Target, a DUF4252 domain-containing protein from Flavobacteriales: MNYNIKHYSNLVLSILVIAISLNSFAQTNAKTLTQIDSLANKMFVDMNNRDYDAILDMMHPKAFEMAPKDVLKNIFKSTFEGNDEFSVDIPKTIPDYKLSEVFESEDNLEYAFVSYDMSMKMTFHKQEFDEEAKQMMTTVMKAKGMDVSFLTNNTLSIVMKNRLTIILRDDFTEDKWVMLNYDPDSPLFYQIVPEGISETARVYRQNLMEKRSHTNN

Starting nanobody, numbered sequentially: QVQLVESGGGLVQPGGSLRLSCAASGFGSIFDSVNWVRQPPGKGLEWVSGINLMFGPKTYADSVEGRFTIIRDNDKKMVYLQMTSLKTEDTAVYYCARYDFGFFGVTPDHEGQGTQVTVSS

A model of the two together, with the target as the first chain:
Amino acid sequence: MNYNIKHYSNLVLSILVIAISLNSFAQTNAKTLTQIDSLANKMFVDMNNRDYDAILDMMHPKAFEMAPKDVLKNIFKSTFEGNDEFSVDIPKTIPDYKLSEVFESEDNLEYAFVSYDMSMKMTFHKQEFDEEAKQMMTTVMKAKGMDVSFLTNNTLSIVMKNRLTIILRDDFTEDKWVMLNYDPDSPLFYQIVPEGISETARVYRQNLMEKRSHTNN
Amino acid sequence: QVQLVESGGGLVQPGGSLRLSCAASGFGSIFDSVNWVRQPPGKGLEWVSGINLMFGPKTYADSVEGRFTIIRDNDKKMVYLQMTSLKTEDTAVYYCARYDFGFFGVTPDHEGQGTQVTVSS
């Protein structure tokens, strides 16, 4: 009796400790993902409002070692505000973005991916495209992974699929969550992130594209 | 891989003209743009002009609009900055840089050391 009660008590206690530890780990990860989800949502809200200062405040600080904020702000404005030659219209809706799990790396680096499709309309005020040009442009852009439709002879509807933004924090950012695009063509991207993160991002994006190919029937 | 190399700088008098060249290759995005950025003596970088490589829309800083023209030649993989009516305030090192449109686009990339433009009497 006494001997059997001790064995059951030790087993029950061991099972309870394991269950409490697993629950605490799951709640911590969910809390971190909730923070990242809030930042991802804010990213799209700030862009919808053209709040370039808010967007720049979330960028990885190493981005500003290569160019000051005023240069980046002018590039954003020149890209999104248009002029007498063109206009860019971005829907004011929040895209159906996806979050990855939280990854950890050496040196207290934590990161996650935000994947989304980017939709816009572009209007060219001083040029029009004939049917041959529209067909050629549609073919070329579809080959580059974009869905393009001409709404008129001078207005494009564009969807850039599988955009990836990295949200990270480490000792360098003083544990502040910061953001940058996954941009494998950019030398600056590779100066900011370790090769392990860039390879993880590449694989993650490739898996998203493969899943979408299989679901298209 | 993006590659950007500037050339064509020099010494000119006020009111003169000069054409800068940027050899620009390795772009894959519809929204890839080439941007001219300059650094005046003792000052920070400032944006000058940009052009979308696929569709050709052009943008200019207020300080150069009407005097500078950005031009692309996709067949030669070149972007030019045609500068006219040059002022002493245009004296700077000029860089060409790539920007890929996104919510958190990376800073302009450049690989060249820039090209010096000096406007003086």

All structures and binding effects were predicted computationally, not measured.

## Variant 1: G105F+D109Q

With G105F+D109Q in CDR3, predicted binding went up. Glycine had hardly reached the target, whereas phenylalanine settled against a largely hydrophobic patch including target M43, I55, M59 and M179. Glutamine gave up the aspartate's hydrogen bonds to target S186 and L188. The added burial may have outweighed that loss, although neither change was tested alone. This variant became the current lead.

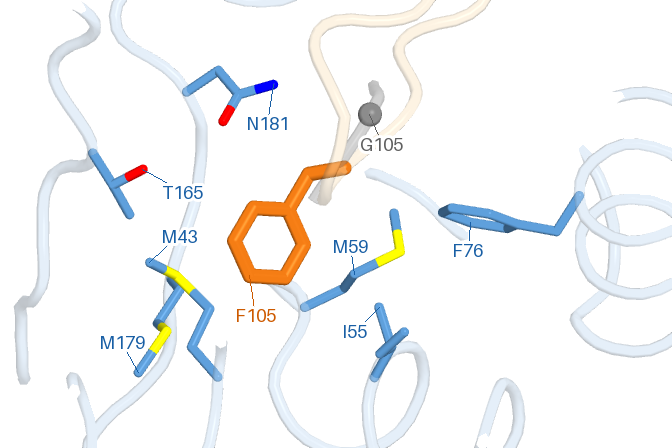
G105F (old side chain gray, new orange) among target residues (blue) including M43, I55, M59 and M179. Each close-up shows one of several predicted models, with close polar atoms joined by dashes; some don't hold up in repeat predictions, and the text doesn't count them.

## Variant 2: F103P

Modelled binding to the target was reduced after F103P. This CDR3 position kept target M118 and M160 but lost F80 and M120. Proline offers less surface and restricts the backbone, either of which could explain the decline. F103 was retained.

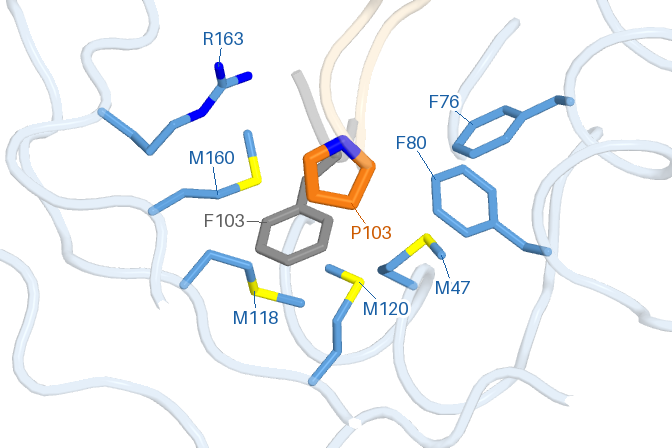
F103P beside target F80, M118, M120 and M160.

## Variant 3: F101V

F101V seemed to help binding in the prediction. Valine kept target F76 and F80 and exchanged I75 for T79, while binder Y99 gained target A67. A compact, branched side chain may have seated CDR3 better against this helix. The change was carried into the current lead.

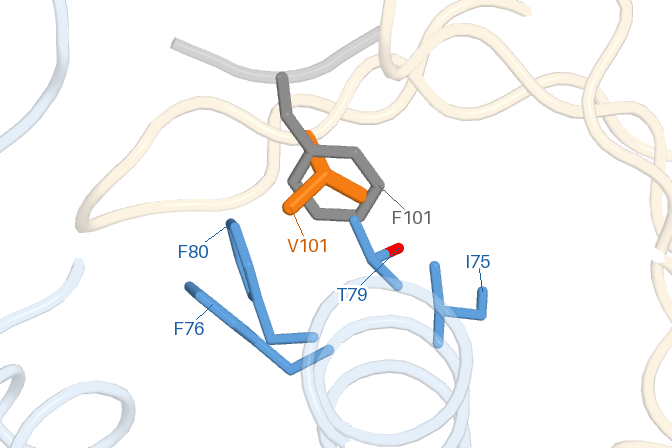
F101V with target I75, F76, T79 and F80.

## Variant 4: V101T

With V101T, predicted binding stayed about level. Threonine contacted target I75 in place of F80, and binder F31 gained target M160 as binder Y99 lost target A67. Threonine resembles valine in shape, suggesting that size mattered more here than strict hydrophobicity. V101 was kept.

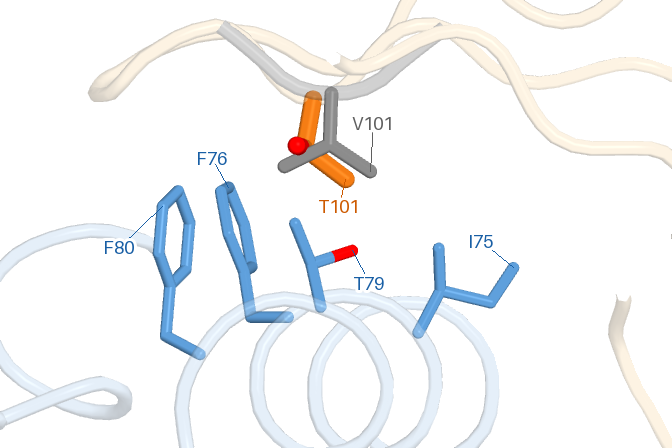
V101T with target I75, F76, T79 and F80.

## Variant 5: I30Y+Q109Y

Computed binding was weaker after I30Y+Q109Y. In CDR1, isoleucine had nestled among target M122, M141, M146 and I158; tyrosine lay against M160 and R163 instead. Binder position 109 remained peripheral. Leaving the hydrophobic cluster was the likelier cause, though the changes were not separated. Neither was kept.

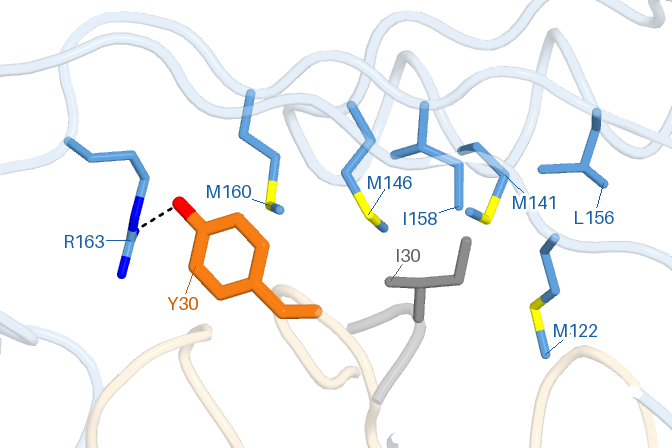
I30Y with target M122, M141, M146, I158, M160 and R163.

## Variant 6: F103V+F104Y

F103V+F104Y seemed not to matter for predicted binding. Valine lost target M120 but added Y116 and R163, and tyrosine preserved the phenylalanine's contacts with target M43, F44, M47, Y116 and M118. A ring at binder position 103 thus appeared dispensable in this pairing. The current lead stood.

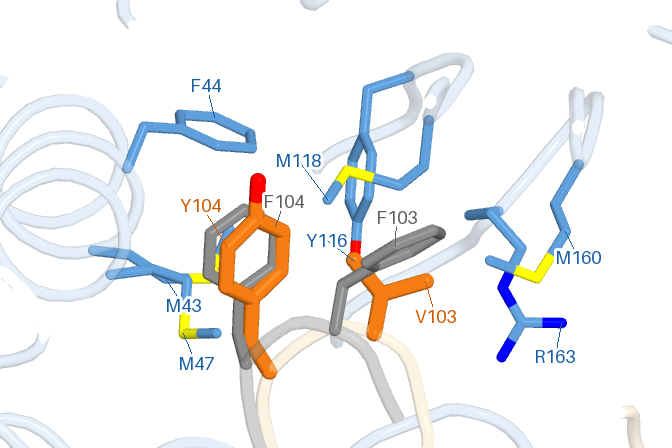
F103V+F104Y among target M43, F44, M47, Y116 and M160.

## Variant 7: N35L+Y99L

With N35L+Y99L, predicted binding fell sharply. Binder position 35, at the end of CDR1, still met target I75. In CDR3, L99 also kept I75 but lost the tyrosine's reach to target A67 and L72. Binder F31 lost target T79 and F80, suggesting a wider disturbance along that helix. Both changes were dropped.

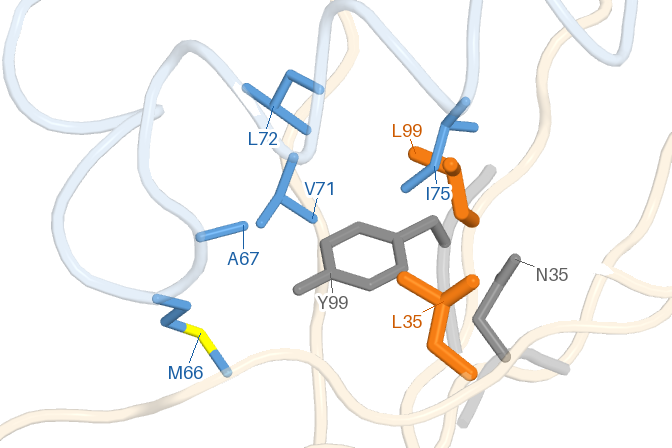
N35L+Y99L near target A67, L72 and I75.

## Variant 8: F27Y+G28Y

Modelled binding was essentially unchanged after F27Y+G28Y. Both CDR1 positions had only grazed the target. Y27 now rested against target K144, while Y28 remained marginal. Extra aromatic surface at the rim apparently offered little, and neither change was adopted.

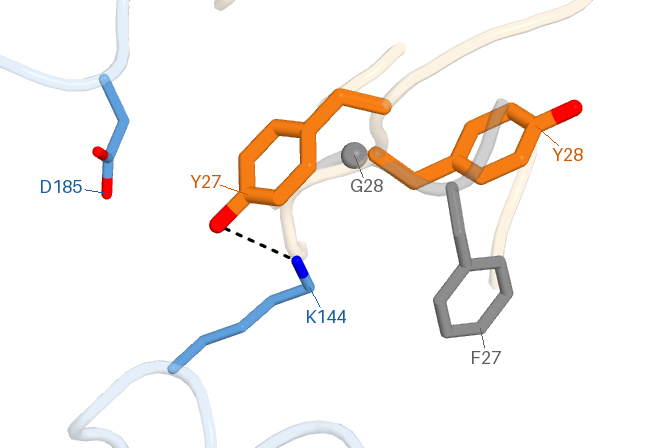
F27Y+G28Y near target K144 and D185, with the old binder superimposed on the new pose.

## Variant 9: F103W+F105T

F103W+F105T appeared neutral for computed binding. Tryptophan added target F80 and I90. Threonine surrendered target T165, M179 and L180 but hydrogen-bonded to N181. Gains and losses within CDR3 may have cancelled, and the current lead was unchanged.

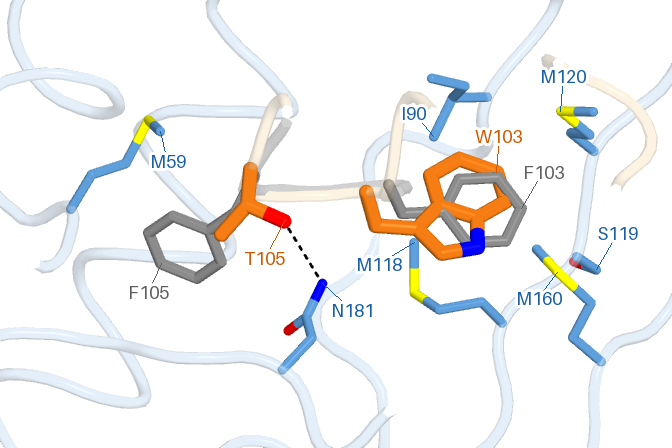
F103W+F105T with target M59, I90, M118, M120 and N181.

## Variant 10: T59V+G102V

With T59V+G102V, predicted binding dropped steeply. Binder position 59, flanking CDR2, kept target S78. In CDR3, where glycine had made little contact, valine pressed against target R163. The contacts did not explain so large a decline, though a branched, nonpolar group may have been poorly accommodated beside that charge. Both changes were discarded.

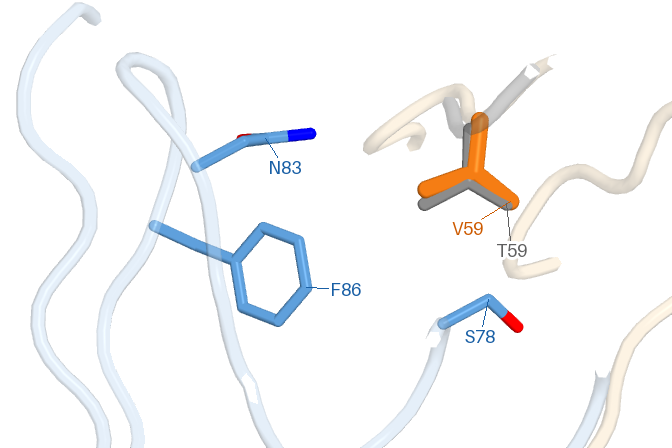
T59V with target S78, N83 and F86.

## Variant 11: N35I+G102P

Modelled binding was greatly reduced after N35I+G102P. Isoleucine met target M66 instead of I75, and binder framework residue W47 lost target I75 and S78. Proline, like glycine, made scant contact but may have distorted CDR3. Either change could have been responsible, and neither was kept.

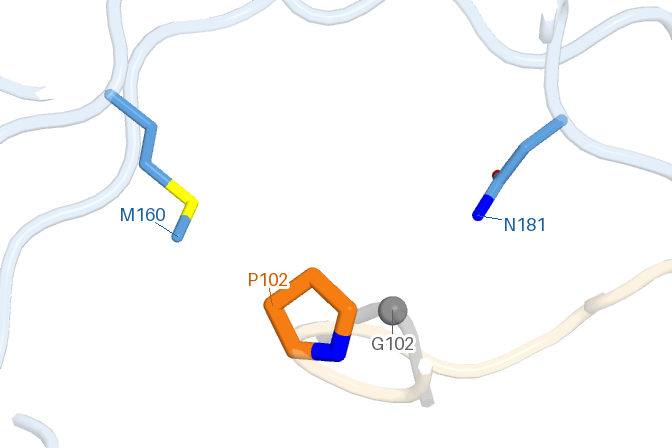
G102P near target M160 and N181.

## Variant 12: I30V+F105M

I30V+F105M seemed to make little difference to predicted binding. Valine lost target M122 but stayed among M141, M146 and I158. Methionine retained only target L180 and N181 from the phenylalanine's patch. These hydrophobic replacements were apparently tolerated together, but were not carried forward.

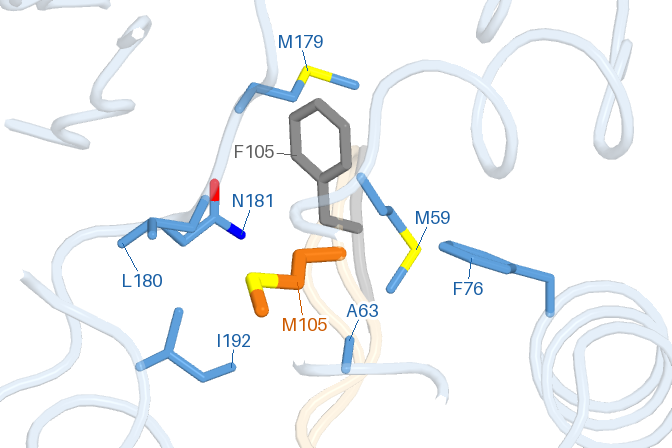
F105M with target M59, M179, L180 and N181.

## Variant 13: Y99H

With Y99H, computed binding went down. Histidine held target I75 but lost A67 and L72, as leucine had. This isolated change suggested that tyrosine's longer reach across the nonpolar surface was useful. Y99 stayed.

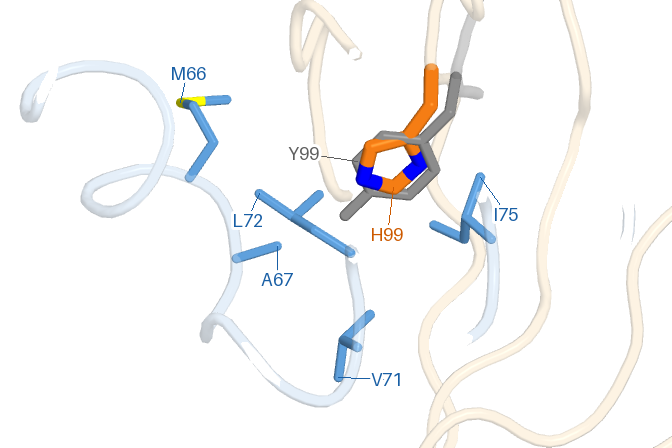
Y99H beside target A67, L72 and I75.

## Variant 14: G102L+F105R

Predicted binding was far weaker after G102L+F105R. The complex could not be modelled reliably, so no new contacts could be assigned. Leucine may have crowded the space around the former glycine, or arginine may have brought charge into the patch around target M59 and L180. The current lead stood.

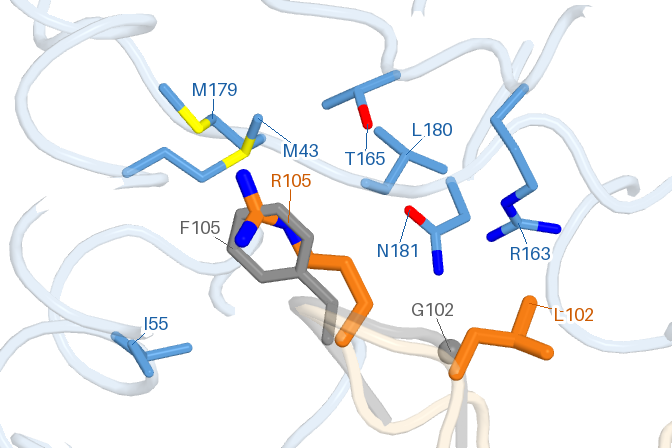
G102L+F105R in an uncertain pose, with target R163, M179, L180 and N181.

## Variant 15: N35D+Q109K

N35D+Q109K seemed to hurt predicted binding severely. The asparagine had lain against target I75, while the glutamine only brushed target L188. No trustworthy arrangement emerged for the variant, so a penalty for placing aspartate beside a hydrophobic helix remained conjecture. Neither change was adopted.

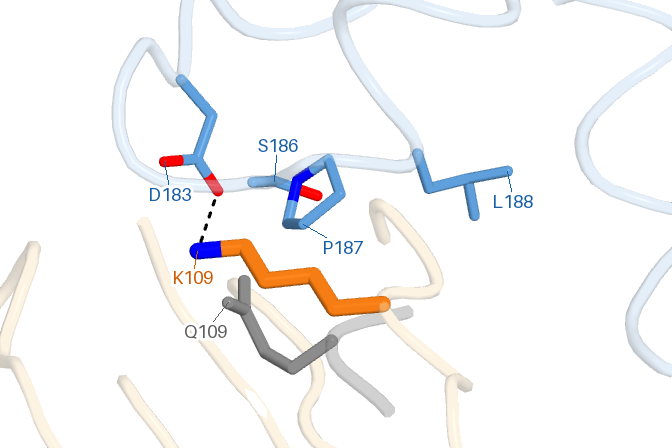
Q109K in an uncertain pose, with target D183, S186, P187 and L188.

## Variant 16: F31H

With F31H, modelled binding fell markedly. This CDR1 phenylalanine had bridged target helix residues T79 and F80 and strand residues M120 and M122. Histidine touched only M120 and M160. The smaller, more polar ring was probably a poor match for this hydrophobic junction, and F31 was retained.

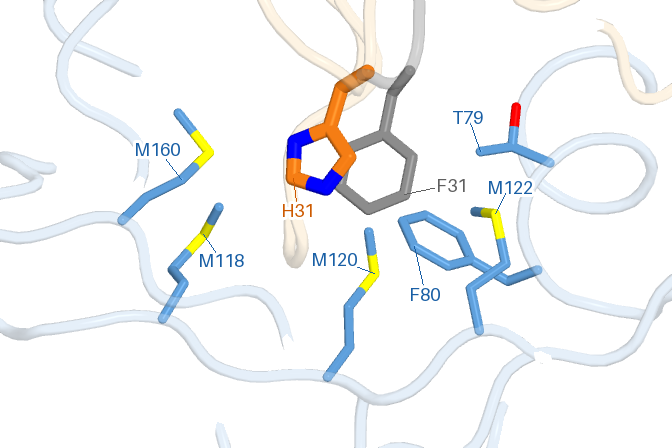
F31H among target T79, F80, M120, M122 and M160.

## Variant 17: G102D+P108L

Predicted binding to the target improved after G102D+P108L. Where glycine had scarcely engaged, aspartate formed a salt bridge with target R163 and a hydrogen bond to N181. Leucine kept the proline's contact with target M66. The new polar bonds were the more plausible source of the gain, consistent with the poor showing of variants carrying valine, proline or leucine at binder position 102, though none isolated that position. Both changes entered the current lead.

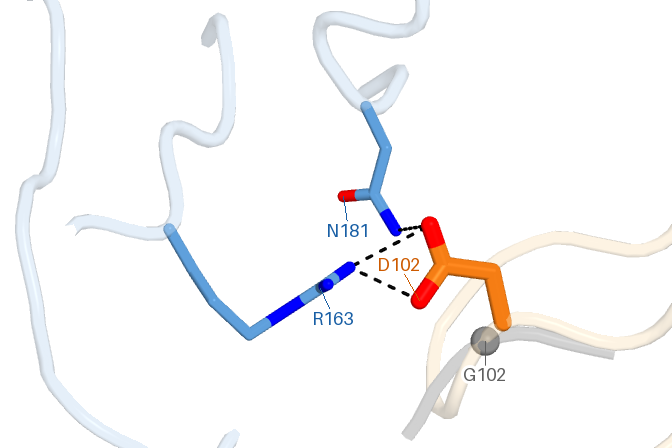
G102D with target R163 and N181.

## Variant 18: I30Q+F105L

I30Q+F105L appeared to weaken computed binding. Polar glutamine kept only target M146 from the isoleucine's cluster. Binder F105, which by then contacted target M59, A63, L180 and I192, gave way to a leucine that met only N181. Lost hydrophobic packing at either site could have accounted for the result, and both changes were dropped.

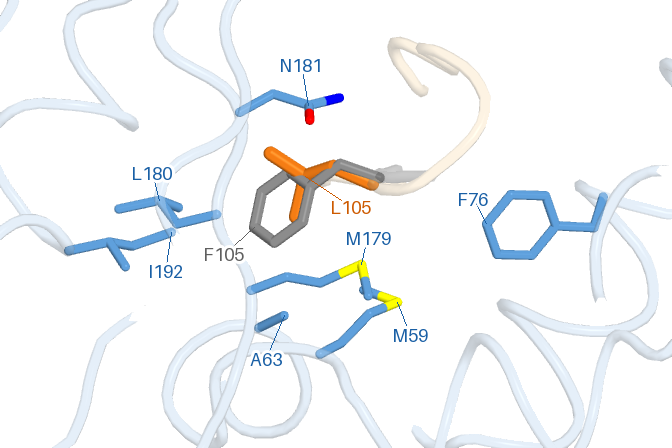
F105L with target M59, A63, L180, N181 and I192.

## Final design and target preferences

The best design was variant 17, carrying F101V+G102D+G105F+P108L+D109Q. It had a confidently modelled interface and was predicted to bind far better than the starting nanobody.

Final sequence: QVQLVESGGGLVQPGGSLRLSCAASGFGSIFDSVNWVRQPPGKGLEWVSGINLMFGPKTYADSVEGRFTIIRDNDKKMVYLQMTSLKTEDTAVYYCARYDVDFFFVTLQHEGQGTQVTVSS

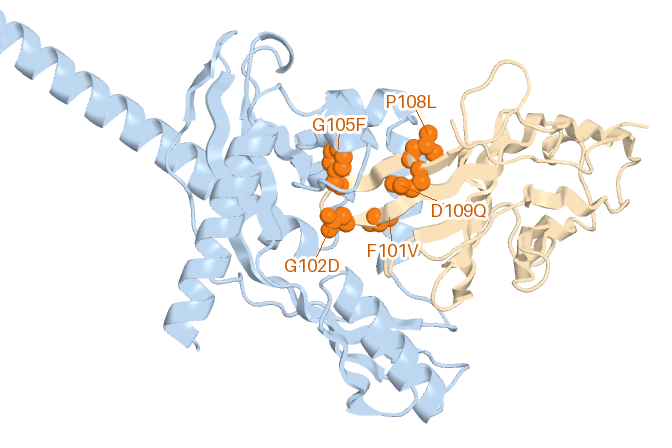
The final complex, with the target pale blue, the binder pale orange and side chains that differ from the start as orange spheres.

The predictions favored broad hydrophobic coverage of this methionine-rich target by CDR1 and CDR3, supported by binder W47 and F55, which were never varied. Single changes supported phenylalanine at binder position 31, tyrosine at 99 and a small branched residue at 101. Paired changes pointed, less directly, to isoleucine or valine at 30 and to aspartate at 102, facing target R163 and N181. Binder position 104 accepted phenylalanine or tyrosine, and 103 accepted hydrophobic residues from valine to tryptophan. Phenylalanine served well at 105, although methionine and threonine were tolerated in combination.

The predictions disfavored histidine at binder positions 31 or 99 and proline at 103. They also disfavored, always within paired changes, replacing N35 or introducing tyrosine or glutamine at 30, nonpolar side chains at 102, leucine at 99, and arginine or leucine at 105.